# Nanobody design review: a Paenibacillus immunity 53 family protein

A strand tyrosine, set among other aromatic side chains and bordered by acidic ones, marks the binding site on this immunity 53 family protein from Paenibacillus. The sequence used may be a single domain of the protein.

Target sequence: MLSLQNNVSKKEVDTLDTLKWLQTWYEQNCNGDWEHSNGVKIETVDNPGWYVEINLVETKLEYKCFDLKEIEKDEQNWYYCKVEDGVFHGAGGAGNLEEILICFKQWATEE

Starting nanobody: QVQLVESGGGLVQAGGSLRLSCAASGRTLRRYFIGWFRQAQGKEREFVATIDWSSGTTYYTNSVKGRFTISRDDATNTVYLQMNSLKPEDTAIYYCAAAFFAIPSLLGRTYGYDYWGQGTQVTVSS

Modelled complex:
């Protein structure tokens, strides 16, 4: 068998692209000044779950409208994203970090 | 989409009691924080109390601790604010507010809540 590639799901491919995209987005906003007070925070929370905070001040996204995202499939599978006062806020269940980051990427890249 | 409707406001004498109700509809409240803010004439809207629907955990601003009690009723999707020992400085429009998730740094701030009711007037006379 000479397969050089795993048969990954669409979700797995999107996740790999999303993390690389986020790294590039961060790098493109670094200018010697912005990154000293701004950036990306990803941390675990006690619920259990994830909290993501991305500062948008002085980026192209600062004033971009965001439609509040609230998804609840069950008690363990949920995520929430909003933008308020120049900050993207994401929260989700323990298995939902990917959905938060995909939400940010999709919003940031739509016209 | 969450819709919030307040009721129970009115005129009451100092030292009296009043109970506000906030009926929530449109979605399951499982993770929501639902709470109360108030706005006195000429002032900014300020936090009063909030409750975590899932756990029942409550939070209060210091000026109302011991006098106000926030509670919930699952059967009716309603949050109550029981206000005892009312003072003239409690006079305000009281707003019900809801958030799907309570961002810790925004828990007592208007920016932390995504849905708002129309408000109900509470007037406490001397």

All structures here, and every judgment of how a swap affects binding, are computed rather than measured.

The tyrosine is target Y80. In the starting model, the binder's CDR3 loop rests F100 and F101 against it and target W78, while binder D114 hydrogen-bonds to it and pairs with target K82. From CDR1, binder R27, R30 and R31 reach the target's acidic edge of E70, E72 and E75. Every swap is in the binder, and each variant is compared with the parent, the best design up to that point.

1. R30→D makes predicted affinity fall sharply. The parent's arginine forms a salt bridge with target E72 and lies against E75, whereas the variant cannot be placed with confidence. Aspartate probably turns attraction to these glutamates into repulsion.

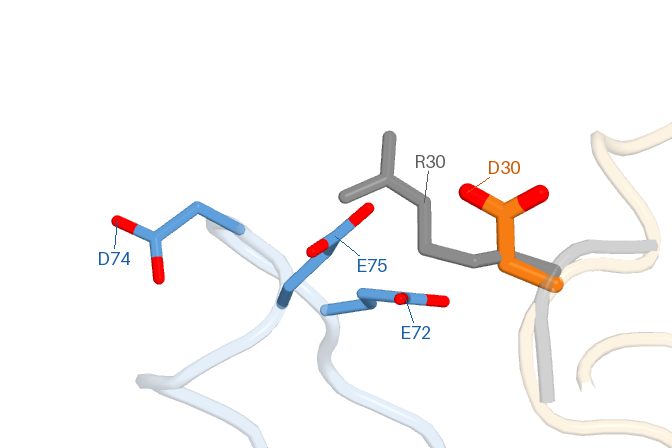
R30→D is shown with target E72, D74 and E75, with the old side chain gray, the new one orange and target residues blue. Throughout, dashed lines are the polar contacts of just the one model drawn; only those that persist from model to model count as bonds in the text.

2. With Y32→S, F100→A and G112→L, predicted affinity falls steeply. Binder F100 lies across target E70, E72, W78 and Y80, while Y32 only grazes target E70 and G112 grazes target K82. No reliable pose emerges. Lost aromatic packing and crowding by the leucine are both plausible causes, but the swaps cannot be separated.

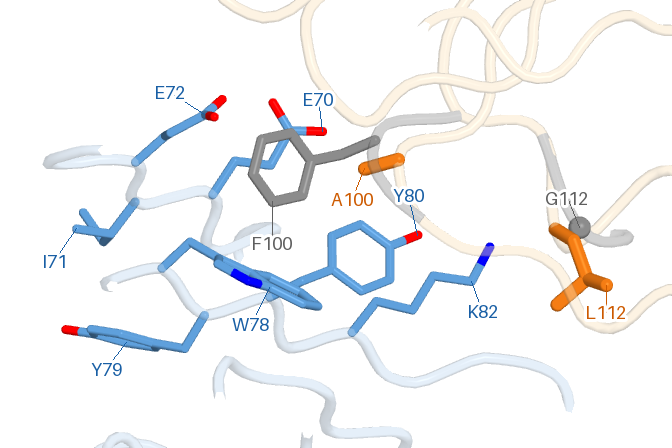
F100→A and G112→L appear with target E70, E72, W78, Y80 and K82.

3. Predicted affinity falls with R31→N. This CDR1 arginine pairs with target E72, hydrogen-bonds to the backbone of E75 and leans on W78. The variant's placement is uncertain, but a short, neutral asparagine seems unlikely to do the same work.

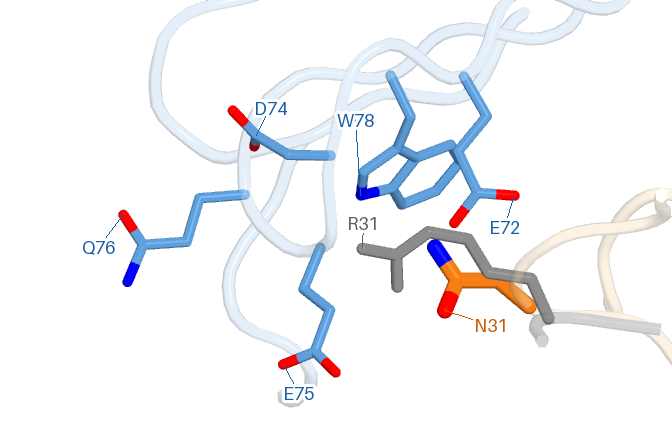
R31→N is drawn beside target E72, E75 and W78.

4. R30→E brings a large fall in predicted affinity. The arginine's salt bridge to target E72 is no longer possible, and the model settles on no dependable arrangement. Glutamate is longer than aspartate yet fares similarly, which points to negative charge as the problem.

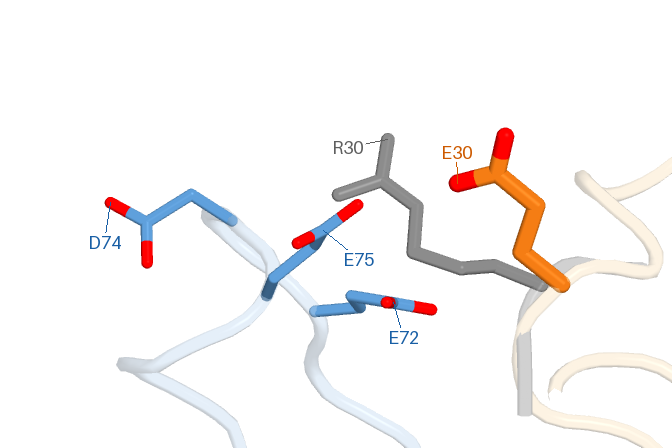
R30→E is shown near target E72, D74 and E75.

5. Combining R30→N, F100→R and L106→M lowers predicted affinity. The swaps remove the charge facing target E72, the ring against W78 and Y80, and a leucine that brushes H89. An arginine at binder position 100 might seem suited to the nearby glutamates, but without a trustworthy pose its effect cannot be read.

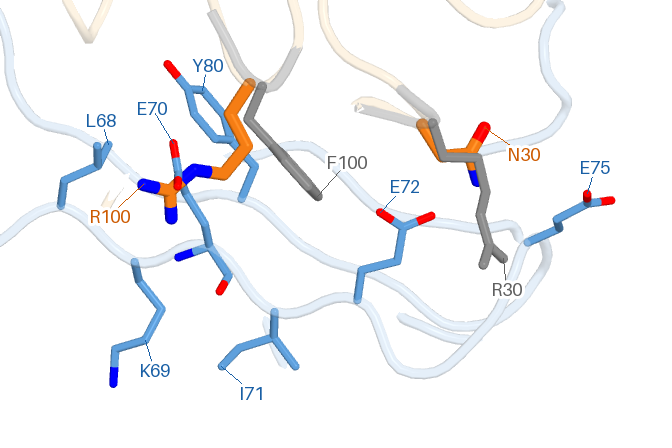
F100→R and R30→N appear with target E70, E72, E75 and Y80.

6. F100→G, R109→K and Y111→D together raise predicted affinity, and this variant becomes the parent. Binder G100 only skims target E70 and Y80, and position 109 has no lasting contact before or after. D111 keeps the backbone hydrogen bond to target K82 and the packing on E84, but brings a negative charge close to E84 and D85. Elsewhere, binder R27 settles against target E70 and binder L106 against target E84, while binder I103 leaves target Y51. These mixed contacts do not readily explain the gain.

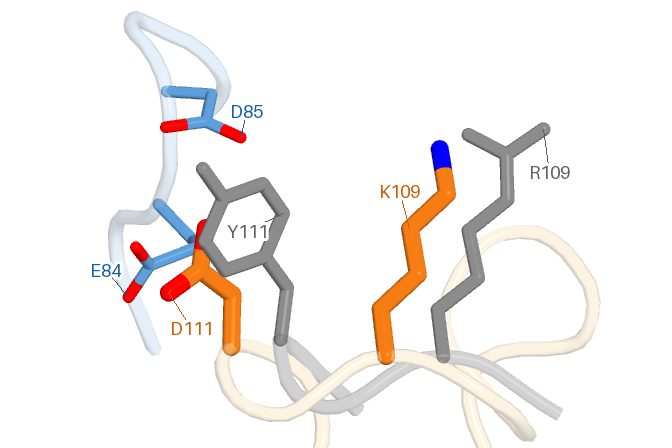
Y111→D and R109→K are shown with target E84 and D85.

7. After G112→A, predicted affinity falls sharply. The CDR3 glycine makes only glancing contact with target K82, yet adding a methyl group leaves no credible pose. The loop may need a backbone shape that favors glycine, or may lack room for a side chain. Either would also fit the leucine in variant 2.

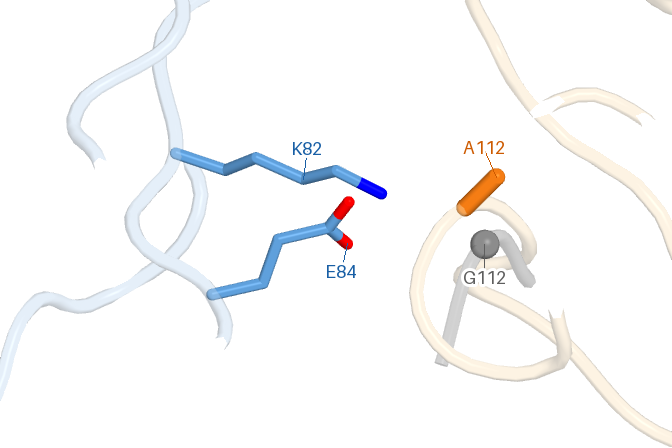
G112→A is drawn with target K82 and E84.

8. Pairing D111→E with Y115→K makes predicted affinity fall. Binder E111 behaves much like the aspartate, bonding through its backbone to target K82 and staying near the like charge of E84. Binder Y115 had lain against target L68 and E70 and hydrogen-bonded to E70, but the lysine finds no stable partner. Binder R27 also loses its hold on E70, so the damage probably centers there.

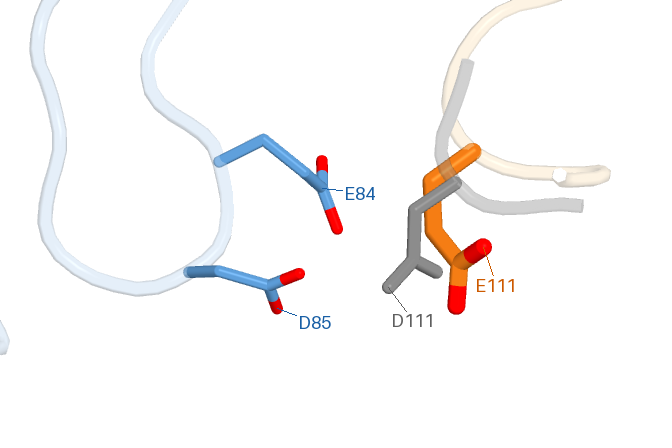
D111→E appears beside target E84 and D85.

9. With G100→P and Y113→F, predicted affinity rises, and both swaps are carried forward. Proline presses on target E70 and Y80, which glycine hardly reached, while position 113 still just brushes target K82. Binder F101, I103 and P104 gain packing on target V45, K82 and Y51 respectively, although binder R27 loses some contact with target E70 and binder R30 loses its bridge to E72. Proline may stiffen CDR3 in a shape that fits the strands, but its share is not isolated.

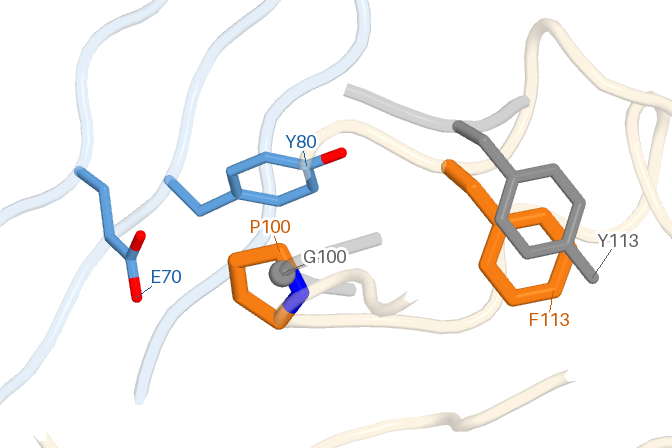
G100→P and Y113→F are shown with target E70 and Y80.

10. P100→S, I103→V and L106→F send predicted affinity far down. In the parent, these CDR3 residues rest on target E70 and Y80, on K82 and H89, and on E84 respectively. The variant has no convincing pose. A looser backbone, a shorter side chain at 103 or a bulkier one at 106 could each spoil the fit.

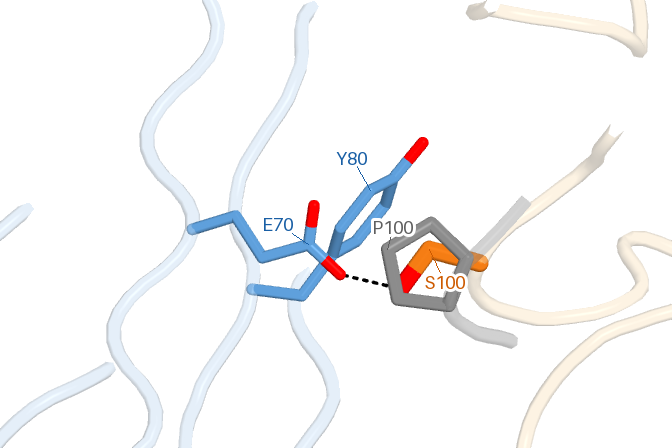
P100→S is drawn beside target E70 and Y80.

11. For R30→N with A99→I, predicted affinity falls. Binder N30 trades a salt bridge with target E75 for a hydrogen bond and packing, and I99 only skims target Y80 and K82. Binder T28 and L106 gain contacts, but I103 and D111 lose their packing and backbone bond to target K82, and P104 leaves target Y51. Weaker charge pairing and a shifted CDR3 may both contribute.

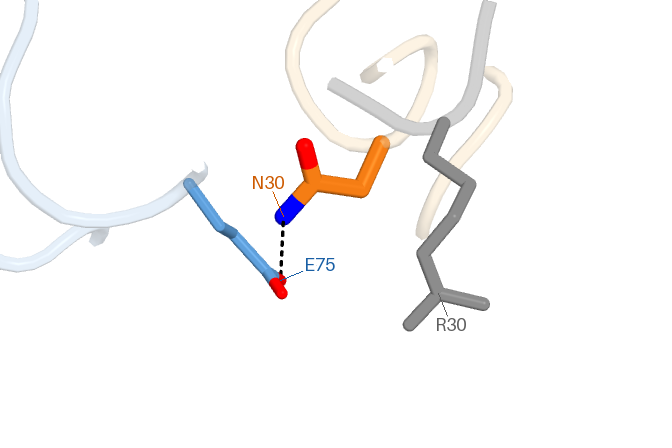
R30→N appears with target E75.

12. R31→N, Y32→K and D114→L produce a steep fall in predicted affinity. The nanobody adopts a different pose, in which N31 no longer holds target E72 or W78, and position 32 exchanges a hydrogen bond to target E70 for a salt bridge to E84. Binder L114 cannot make aspartate's polar links to target Y80 and K82, and instead lies on V45, Y51 and A91, with a backbone bond to D46. The new contacts apparently do not make up for the old.

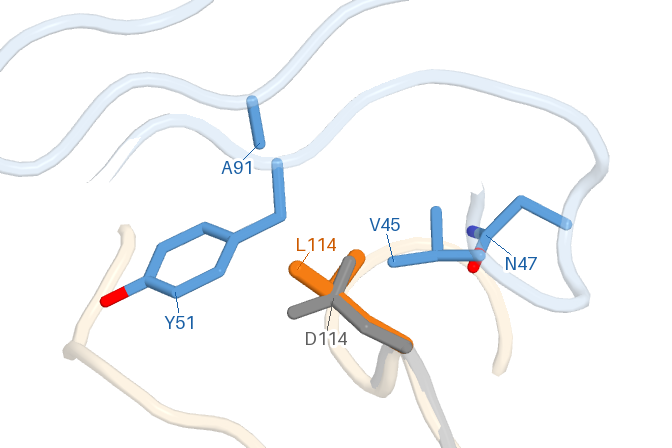
D114→L is shown with target V45, N47, Y51 and A91.

13. Y115→R lowers predicted affinity. The tyrosine's hydrogen bond to target E70 becomes a salt bridge, but binder R27 loses its own bridge to that glutamate, while binder R30 gains packing on target E75. The arginines at 27 and 115 may compete for one partner, so adding positive charge near an acid need not help.

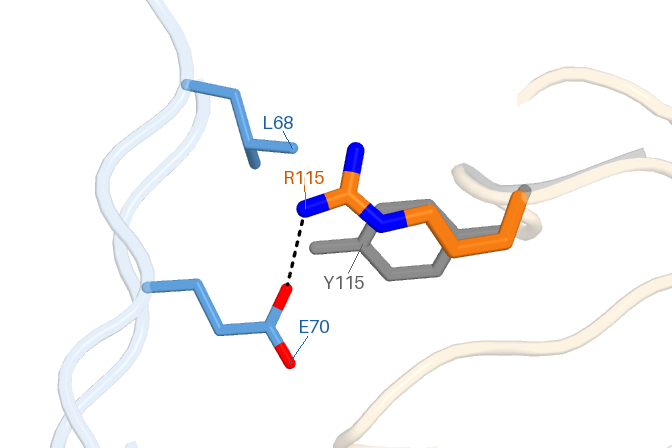
Y115→R is drawn beside target L68 and E70.

14. Under R30→S, P100→H and F101→T, predicted affinity falls. Serine gives up the salt bridge to target E75, and histidine lies on target W78 and Y80 instead of E70 and Y80. Threonine keeps none of the phenylalanine's contact with target V45, Y51, W78, Y80 and A91. Uncovering that hydrophobic patch is a likely cost, though binder R27 and P104 lose contacts too.

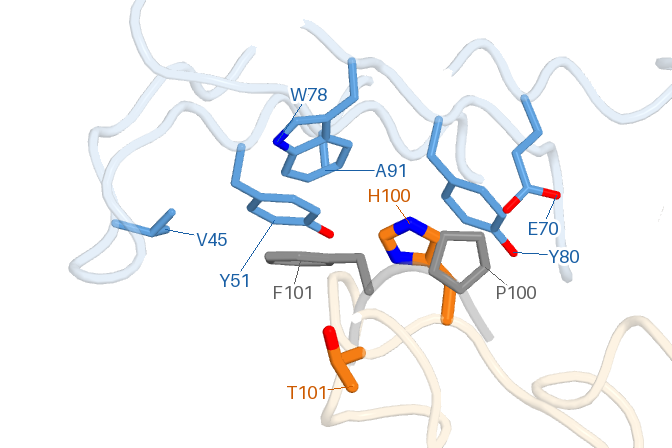
F101→T and P100→H appear with target V45, Y51, E70, W78, Y80 and A91.

15. D111→N makes predicted affinity rise, giving a new parent. Asparagine preserves the backbone bond to target K82 and the packing on E84, and now hydrogen-bonds to E84 and D85. The side chains are almost the same size, so the gain most likely comes from replacing a repelled carboxylate with an amide that donates hydrogen bonds.

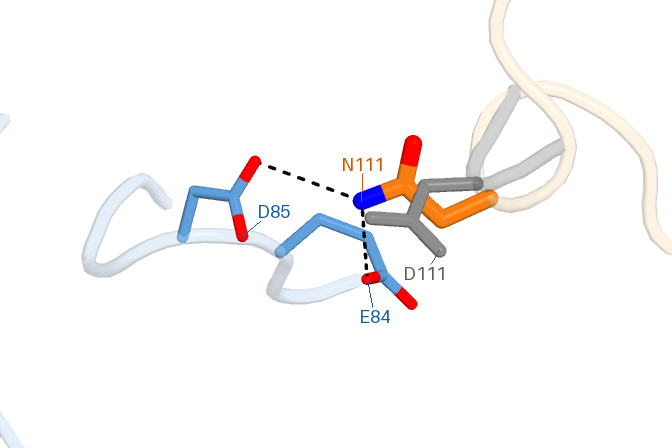
D111→N is shown beside target E84 and D85.

16. With F101→G, D114→V and Y115→E, predicted affinity falls a long way. The swaps remove the ring on the hydrophobic patch, the polar links to target Y80 and K82, and the tyrosine bonded to target E70, which the new glutamate could repel. No pose is reliable enough to apportion the loss.

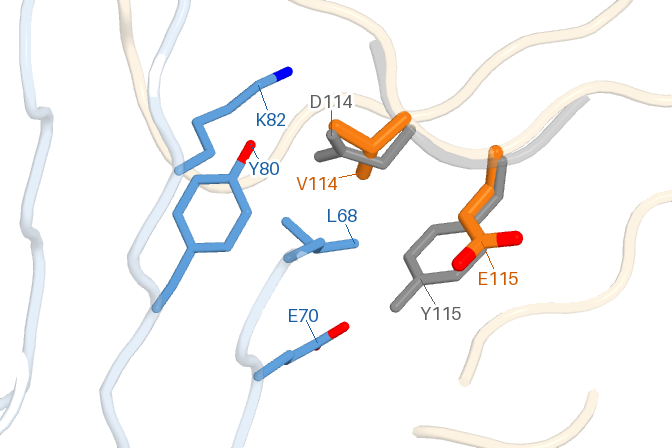
D114→V and Y115→E are drawn with target L68, E70, Y80 and K82.

17. I103→Q and P104→M cause a large fall in predicted affinity. In the parent, binder I103 sits against target K82 and H89, and binder P104 against target Y51. The variant cannot be placed reliably, perhaps because flexible side chains replace compact ones and the loop loses a proline's restraint.

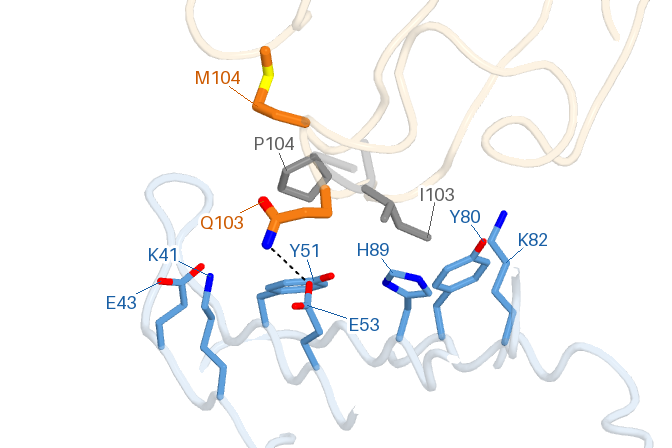
I103→Q and P104→M appear with target Y51, Y80, K82 and H89.

The best design is variant 15, whose predicted affinity is far above that of the start and whose interface is modelled with confidence. It differs from the starting nanobody by F100→P, R109→K, Y111→N and Y113→F.

Final sequence: QVQLVESGGGLVQAGGSLRLSCAASGRTLRRYFIGWFRQAQGKEREFVATIDWSSGTTYYTNSVKGRFTISRDDATNTVYLQMNSLKPEDTAIYYCAAAPFAIPSLLGKTNGFDYWGQGTQVTVSS

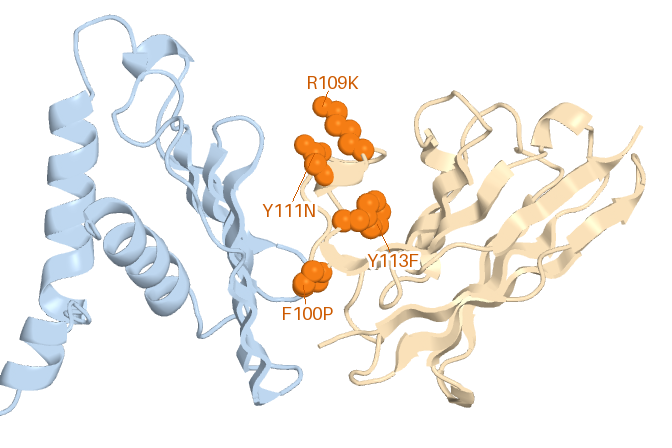
The final complex shows the target in pale blue and the binder in pale orange, with side chains that differ from the start as orange spheres.

The predictions favor a binder that meets the target's acidic edge with CDR1 arginines and covers its strands with compact, largely nonpolar CDR3 residues. Single swaps support arginine at binder positions 30 and 31, facing target E75 and E72. Target E70 is served by binder R27 and by hydrogen bonds from Y32 and Y115. On the strands, the models favor binder P100 against target Y80, an aromatic F101 over target V45, Y51, Y80 and A91, and I103, P104 and L106 alongside, with binder D114 linking target Y80 and K82. The evidence for these strand contacts comes from combined swaps and is less certain.

Near target E84 and D85, the predictions prefer a neutral hydrogen-bond donor, asparagine, at binder position 111, followed by glycine at 112. They disfavor an acid at binder position 30, a short neutral residue at 31, a side chain at 112 and a charged replacement for Y115.